A tyrosine on one of the target's helices sat in the middle of this site, with the nanobody's CDR3 lying against it and CDR2 close by. The target was small, acid-soluble spore protein N from Bacillaceae, possibly just one domain of it.

Target sequence: MPYNKNKQQAFQAAQQAYVQLEEAFQQLDEESPDYGHQSKEAHEELNEAEQIIQKAYIVASEHQKRQLDSYSQELAQRKSDLI

Starting nanobody: QWQLVESGGGLVQAGGSLRLSCTASGFTFSSFNMGWYRQTAGNEREWVAFILTNGEIGYADSVKGRFTISRDNAKNTVYLQMNSLKPEDTAVYYCAAIKLNFGFNTSSSFEYWGQGTPVTVSS

Computed backbone of the complex, before any changes:
Amino acid sequence: MPYNKNKQQAFQAAQQAYVQLEEAFQQLDEESPDYGHQSKEAHEELNEAEQIIQKAYIVASEHQKRQLDSYSQELAQRKSDLI
Amino acid sequence: QWQLVESGGGLVQAGGSLRLSCTASGFTFSSFNMGWYRQTAGNEREWVAFILTNGEIGYADSVKGRFTISRDNAKNTVYLQMNSLKPEDTAVYYCAAIKLNFGFNTSSSFEYWGQGTPVTVSS
């Protein structure tokens, strides 16, 4: 069904964005000479994840919304870690 | 107190057009993503269209090319222009204002719904 397919694709994109965000944060090292570049990349992944999660939330089922809330909470924590 | 009020629904013949409006009050309209949804008896609510705060627009496959969403932030109003209506478009149409707020170390979701406006498309 076309509607179910769009909902699944949006949710899968949010999951993938969340995984990429976690990977970028796991690589951060404040002691590294590369930290400035790593921090910029983590900010870009965070901004991208926010947009993808917002769109997924709009089309999500109620069950999916609970999972997206969990991603949103973790994203907010990572945002505070960068600043 | 926040409020969303839909209007513009009614009875229309197949092939006809309707324009739905949804006027908001009691919150900062321009900071919310807006969507239209519809529901038939015994089924879960189905997403129809969205318009984001940055102007990005999306449509469900079933209405693409026939429906157009727009918003007017000065009037706190979102619209759904429905053309080439089909009997399967018969539903109660709801607008919603949705915002995921990503704050420091926490997030919150805001989700406001109108009461709906019925649309009937006769063959």
């Amino acid at each position: 069904m076309p509607y179910n397919k769009n909902k699944q694709q949006a949710f899968q994109a949010a999951q993938q964005a969340y995984v990429q965000l976690e990977e970028a944060f796991q690589q951060l090292d404040e002691e590294s000479p590369d930290y400035g570049h790593q921090s910029k990349e983590a900010h870009e992944e965070l901004n991208e994840a926010e947009q993808i999660i917002q769109k997924a939330y709009i089309v999500a089922s109620e069950h999916q919304k609970r999972q997206l809330d969990s991603y949103s909470q973790e994203l907010a924590q990572r945002k505070s870690d960068l600043i | 107190q926040w409020q969303l009020v839909e209007s513009g629904g009614g009875l229309v013949q197949a092939g006809g057009s309707l324009r739905l409006s949804c006027t908001a009050s009691g919150f900062t309209f321009s900071s919310f993503n807006m969507g239209w949804y519809r529901q038939t008896a015994g089924n879960e609510r189905e997403w129809v269209a969205f318009i984001l705060t940055n102007g990005e627009i999306g449509y469900a496959d079933s209405v693409k090319g026939r429906f157009t969403i727009s918003r007017d932030n000065a009037k706190n109003t979102v619209y759904l222009q429905m053309n080439s209506l089909k009997p399967e478009d018969t539903a109660v149409y709801y607008c919603a204002a949705i915002k995921l707020n990503f704050g420091f170390n926490t997030s919150s979701s805001f989700e406001y719904w109108g009461q709906g406006t019925p649309v009937t498309v006769s063959s």

The structures were modelled, and every effect on binding is an estimate untested by experiment. Numbering runs sequentially along each chain, without an antibody scheme, and "the parent" means the best design up to that point.

With L100I/F102R/F104Y in CDR3, the binder was predicted to bind far less tightly. The parent's L100 had rested on target I53, Q54 and Y57, F102 on E50, Q54, S72 and L75, and F104 on I83. The mutant could not be placed reliably. Arginine may have suited the partly nonpolar site poorly, but it was not tested alone.

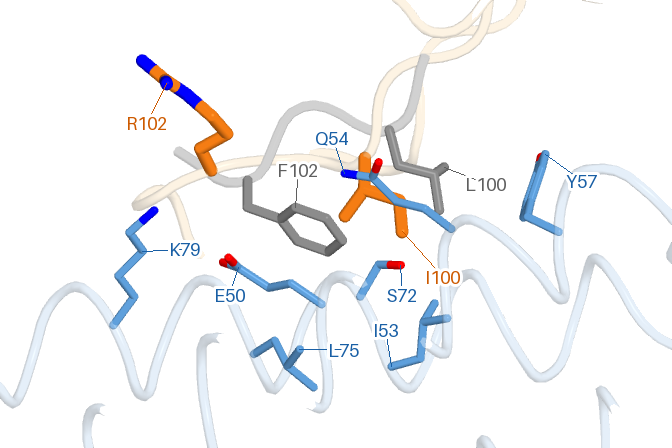
F102R and L100I near target I53, Y57 and L75, with old side chains gray, new ones orange and target residues blue. These views use one predicted model apiece and draw its polar contacts as dashes; the description keeps to bonds found in a majority of the models.

Modelling placed L52K, in CDR2, far below the parent. Leucine had leaned against target K55. No dependable pose emerged, so repulsion between the two lysines is only an inference.

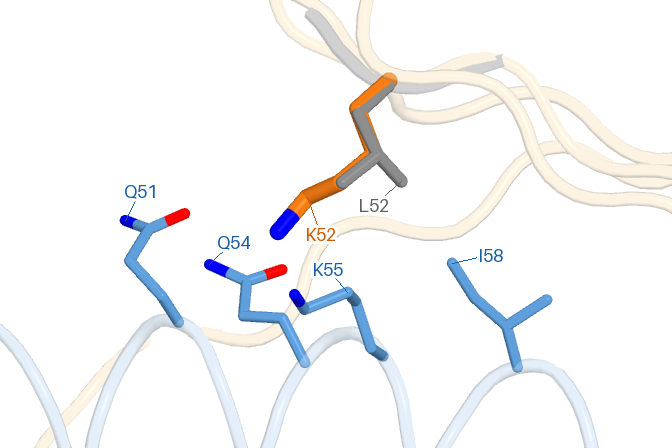
L52K laid onto the parent's pose, near target Q54, K55 and I58.

Predicted affinity after G103W, in CDR3, was reduced. Glycine had grazed target A76 and K79. Tryptophan found no lasting partner, and binder F102 lost target Q54, perhaps because the bulk disturbed the loop.

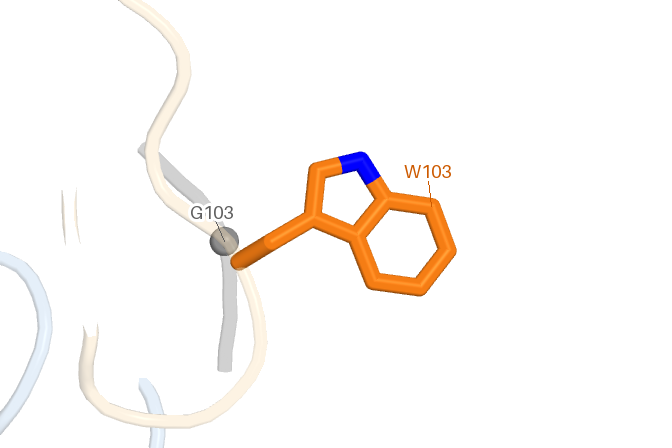
G103W, with no target residue close enough to draw.

The binder with L100I/N105G/F110L, all in CDR3, was a stronger predicted hit and became the parent. I100 retained only target Y57 in this model, G105 preserved the backbone hydrogen bonds to target Q73 and A76, and position 110 had no steady contact before or after. Binder F102, F104 and E111 gained packing against target I53, K79 and Y57, respectively. The loop may have settled better, though no single mutation can be credited.

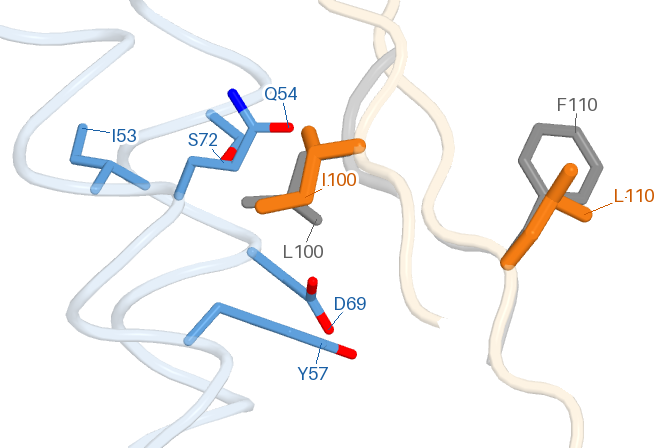
L100I and F110L with target I53, Q54, Y57, D69 and S72.

G58I, in CDR2, would probably compromise binding severely. Glycine had only brushed target Y3. The new isoleucine reached the target's I58, but binder F50 lost target Y3, K55 and V59, suggesting that the added side chain crowded a more useful neighbour.

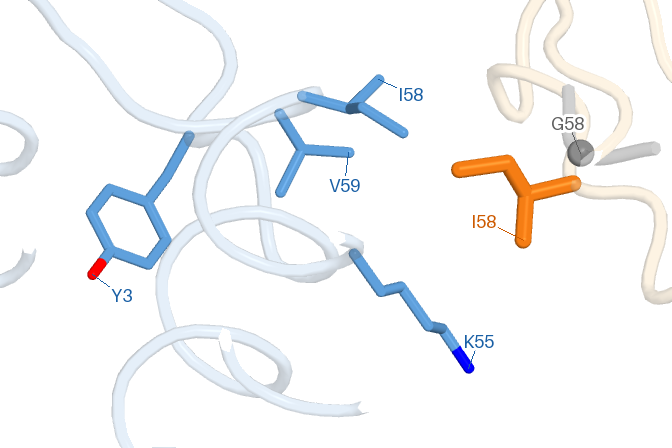
G58I with target Y3, K55, I58 and V59.

With E56D in CDR2, the modelled binder held on far less tightly. Aspartate kept both the packing and the salt bridge with target K55, but binder F50 lost K55 and binder E111 lost a hydrogen bond to target Y57. A shorter reach may have shifted the pose, although the contacts hardly explain so large a drop.

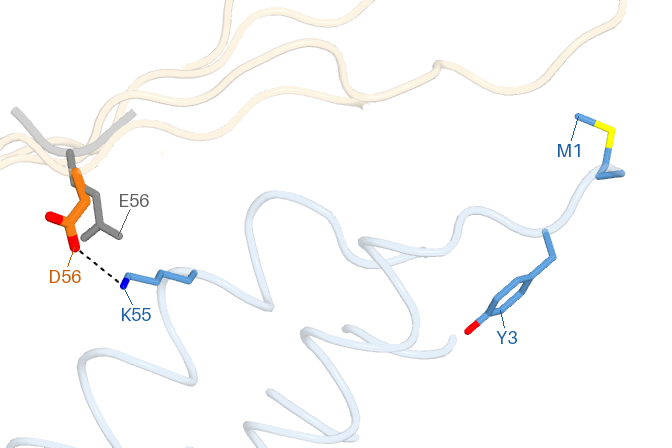
E56D with target M1, Y3 and K55.

The calculation put the CDR3 mutant F102L/G105L/S107D/S109N far below the parent. L102 kept target E50 but gave up I53, S72, L75 and K79. Positions 105 and 107 lost their hydrogen bonds along target S72, Q73 and A76, and position 109 let go of target Y57. Much of the loop's grip disappeared together.

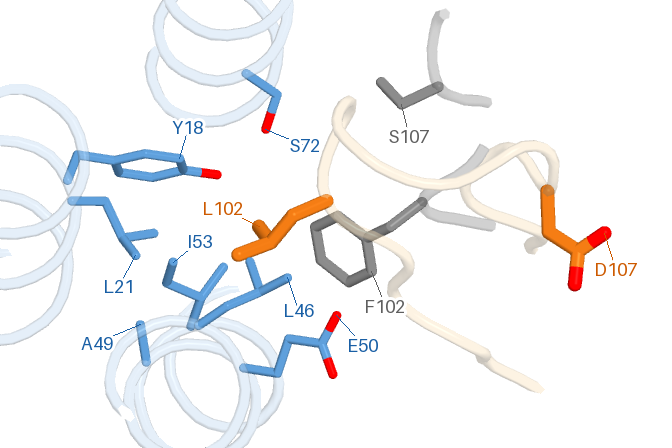
F102L and S107D with target residues including E50, I53 and S72.

Computed affinity after S31T/K99I/F104I/S109I improved, and this mutant became the parent. I104 added target S80 to K79 and I83, while I109 traded a hydrogen bond to target Y57 for packing on D69 and still lay against the ring. T31, in CDR1, had no steady contact, and I99 just reached target Q54. Binder I100 and S107 gained hydrogen bonds as N33 and G105 lost some. Branched side chains may have fitted the helical surface better, but their contributions were not separated.

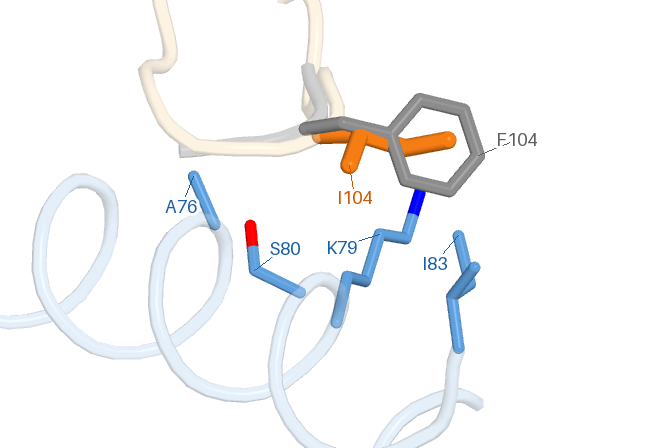
F104I with target A76, K79, S80 and I83.

The binder with I100H was a much weaker predicted hit. In this parent, isoleucine had covered target I53, Q54 and Y57, with a backbone hydrogen bond to Q54. Histidine kept only the Q54 packing, and binder I98, S107 and I109 also shed contacts. A polar ring seemed a poor substitute for an aliphatic side chain here.

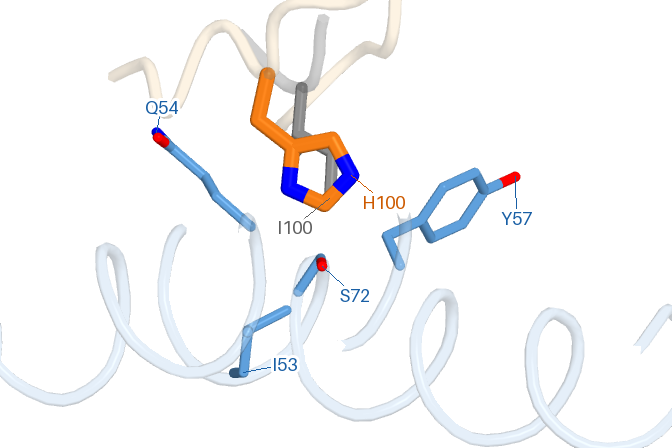
I100H with target I53, Q54, Y57 and S72.

Making I57F/Y59S/G103I was expected to damage binding badly. In CDR2, F57 turned a glancing contact into backbone hydrogen bonds with target M1 and Y3, while S59 lost a light touch on Y3. In CDR3, I103 merely skimmed target A76, and binder T106 and S107 lost hydrogen bonds at target S72 and Q73. Those losses may have outweighed the gains.

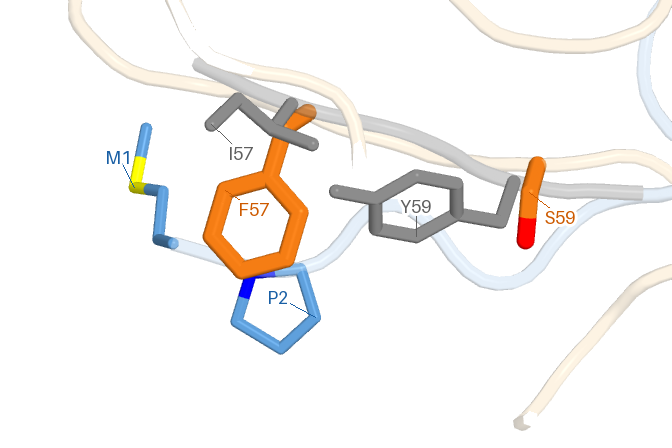
I57F and Y59S with target M1 and P2.

With I57V/G58Y/G103K/S107R, predicted binding was far looser. The mutant had no trustworthy pose to read contacts from. It put large residues in place of two glycines near the target, and replaced the serine bonded to target S72 and Q73, so crowding is plausible.

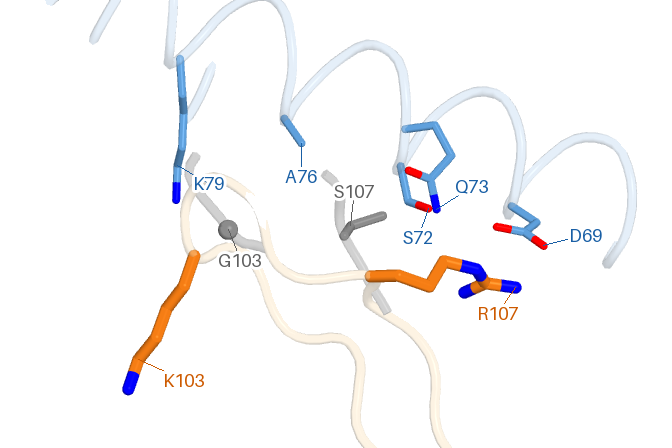
S107R and G103K laid onto the parent's pose, near target S72, Q73, A76 and K79.

Modelling ranked F102H/I104N/S107Y far below the parent. H102 gained a hydrogen bond to target S72 but lost I53, and N104 kept only target S80. Y107 lay against target D69, S72 and Q73 without serine's hydrogen bonds. Lost nonpolar packing and lost bonding could both have mattered.

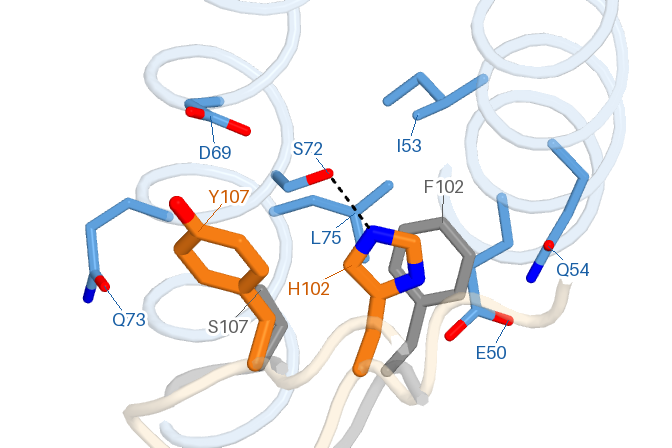
F102H and S107Y with target residues including I53, S72, Q73 and L75.

Expected affinity after E56L fell. Glutamate's salt bridge to target K55 gave way to a faint contact, suggesting that the charge helped. Charge was evidently not everything, since aspartate had kept the bridge and cost its own parent more.

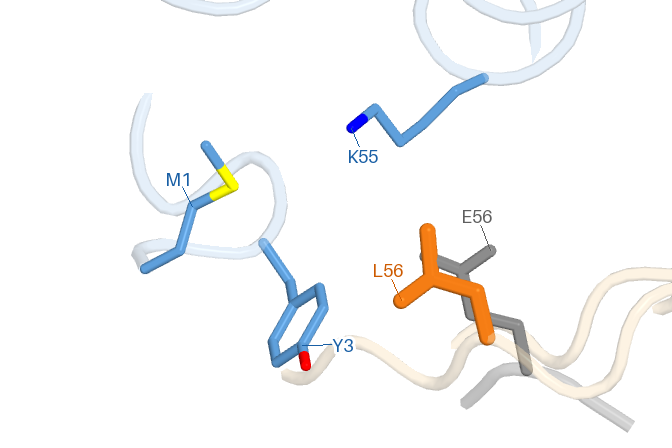
E56L with target M1, Y3 and K55.

The binder with F50D/L52Y/I99N/S107A was a far weaker computed hit. F50 had spanned target Y3, K55, I58 and V59, whereas aspartate reached only I58. Y52 added target I58, N99 had no steady partner, and A107 kept its backbone bond to target Q73 but lacked the hydroxyl's bonds. Putting a charge on a largely nonpolar patch was one likely cost.

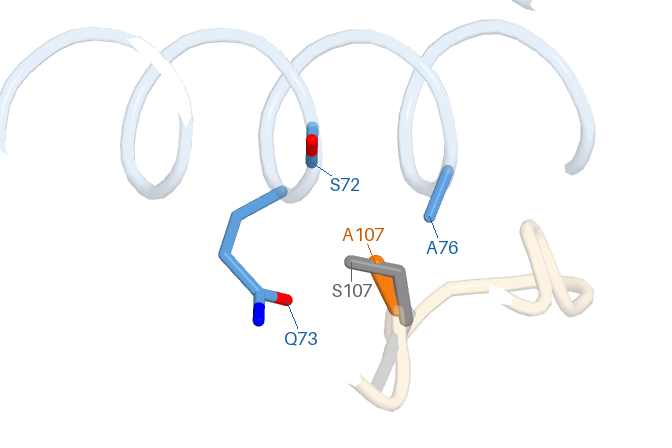
S107A with target S72, Q73 and A76.

I57N/I109H/E111D was predicted to compromise binding heavily. I109 had covered target Y57 and D69, and E111 had made a hydrogen bond to target Y57 and a salt bridge to K65. With no reliable placement for the mutant, the cause remained open.

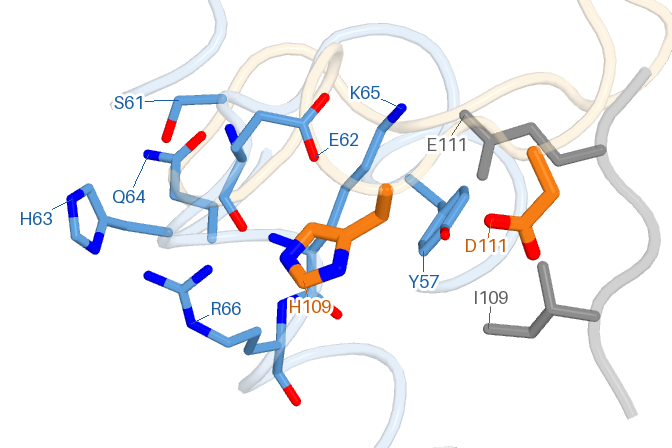
I109H and E111D laid onto the parent's pose, near target Y57, E62 and K65.

With I57L, the binder was predicted to bind more tightly, and the mutation was kept. Isoleucine had only brushed target P2 and Y3. Leucine paired backbone to backbone with Y3, as did binder Y59, which also settled against P2. Moving the side-chain branch away from the backbone may have let CDR2 line up with the target's N-terminal loop.

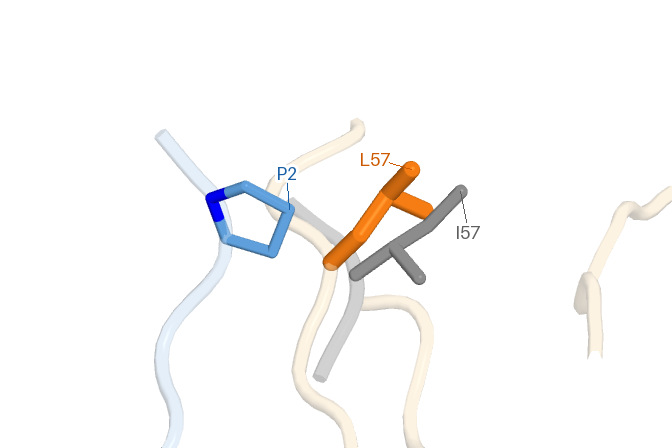
I57L with target P2.

That mutant was the best overall, with a confidently modelled interface and far better predicted binding than the start. It carried S31T/I57L/K99I/L100I/F104I/N105G/S109I/F110L.

Final nanobody: QWQLVESGGGLVQAGGSLRLSCTASGFTFSTFNMGWYRQTAGNEREWVAFILTNGELGYADSVKGRFTISRDNAKNTVYLQMNSLKPEDTAVYYCAAIIINFGIGTSSILEYWGQGTPVTVSS

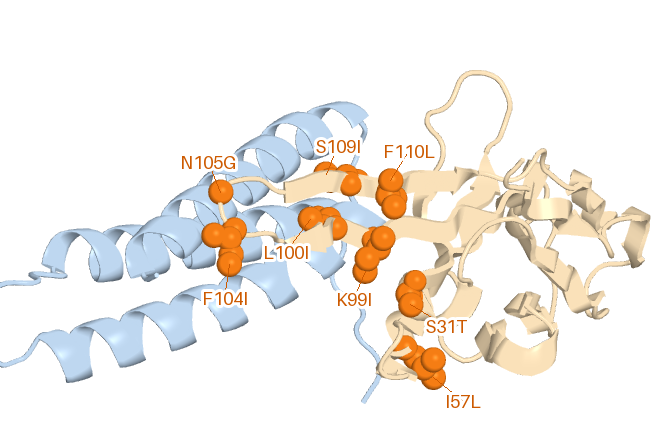
The final complex, with the target pale blue, the binder pale orange and side chains that differ from the start as orange spheres.

Against this target, the predictions favored nonpolar CDR3 side chains along the helices: I100 on target I53 and Y57, F102 on I53 and L75, I104 on K79 and S80, and I109 on Y57 and D69. Small residues supplied hydrogen bonds among them, S107 to target S72 and Q73 and G105 to A76, while E111 reached target Y57 and K65. Most of those preferences came from combined mutations. In CDR2, the predictions favored aromatic F50 over target I58 and V59, nonpolar L52 and the longer acid E56 beside target K55, and L57 with its backbone paired to target Y3. They argued against lysine at binder position 52, histidine at 100, bulk at glycines 58 and 103, and combinations that gave up F50, F102 or the S107 hydroxyl.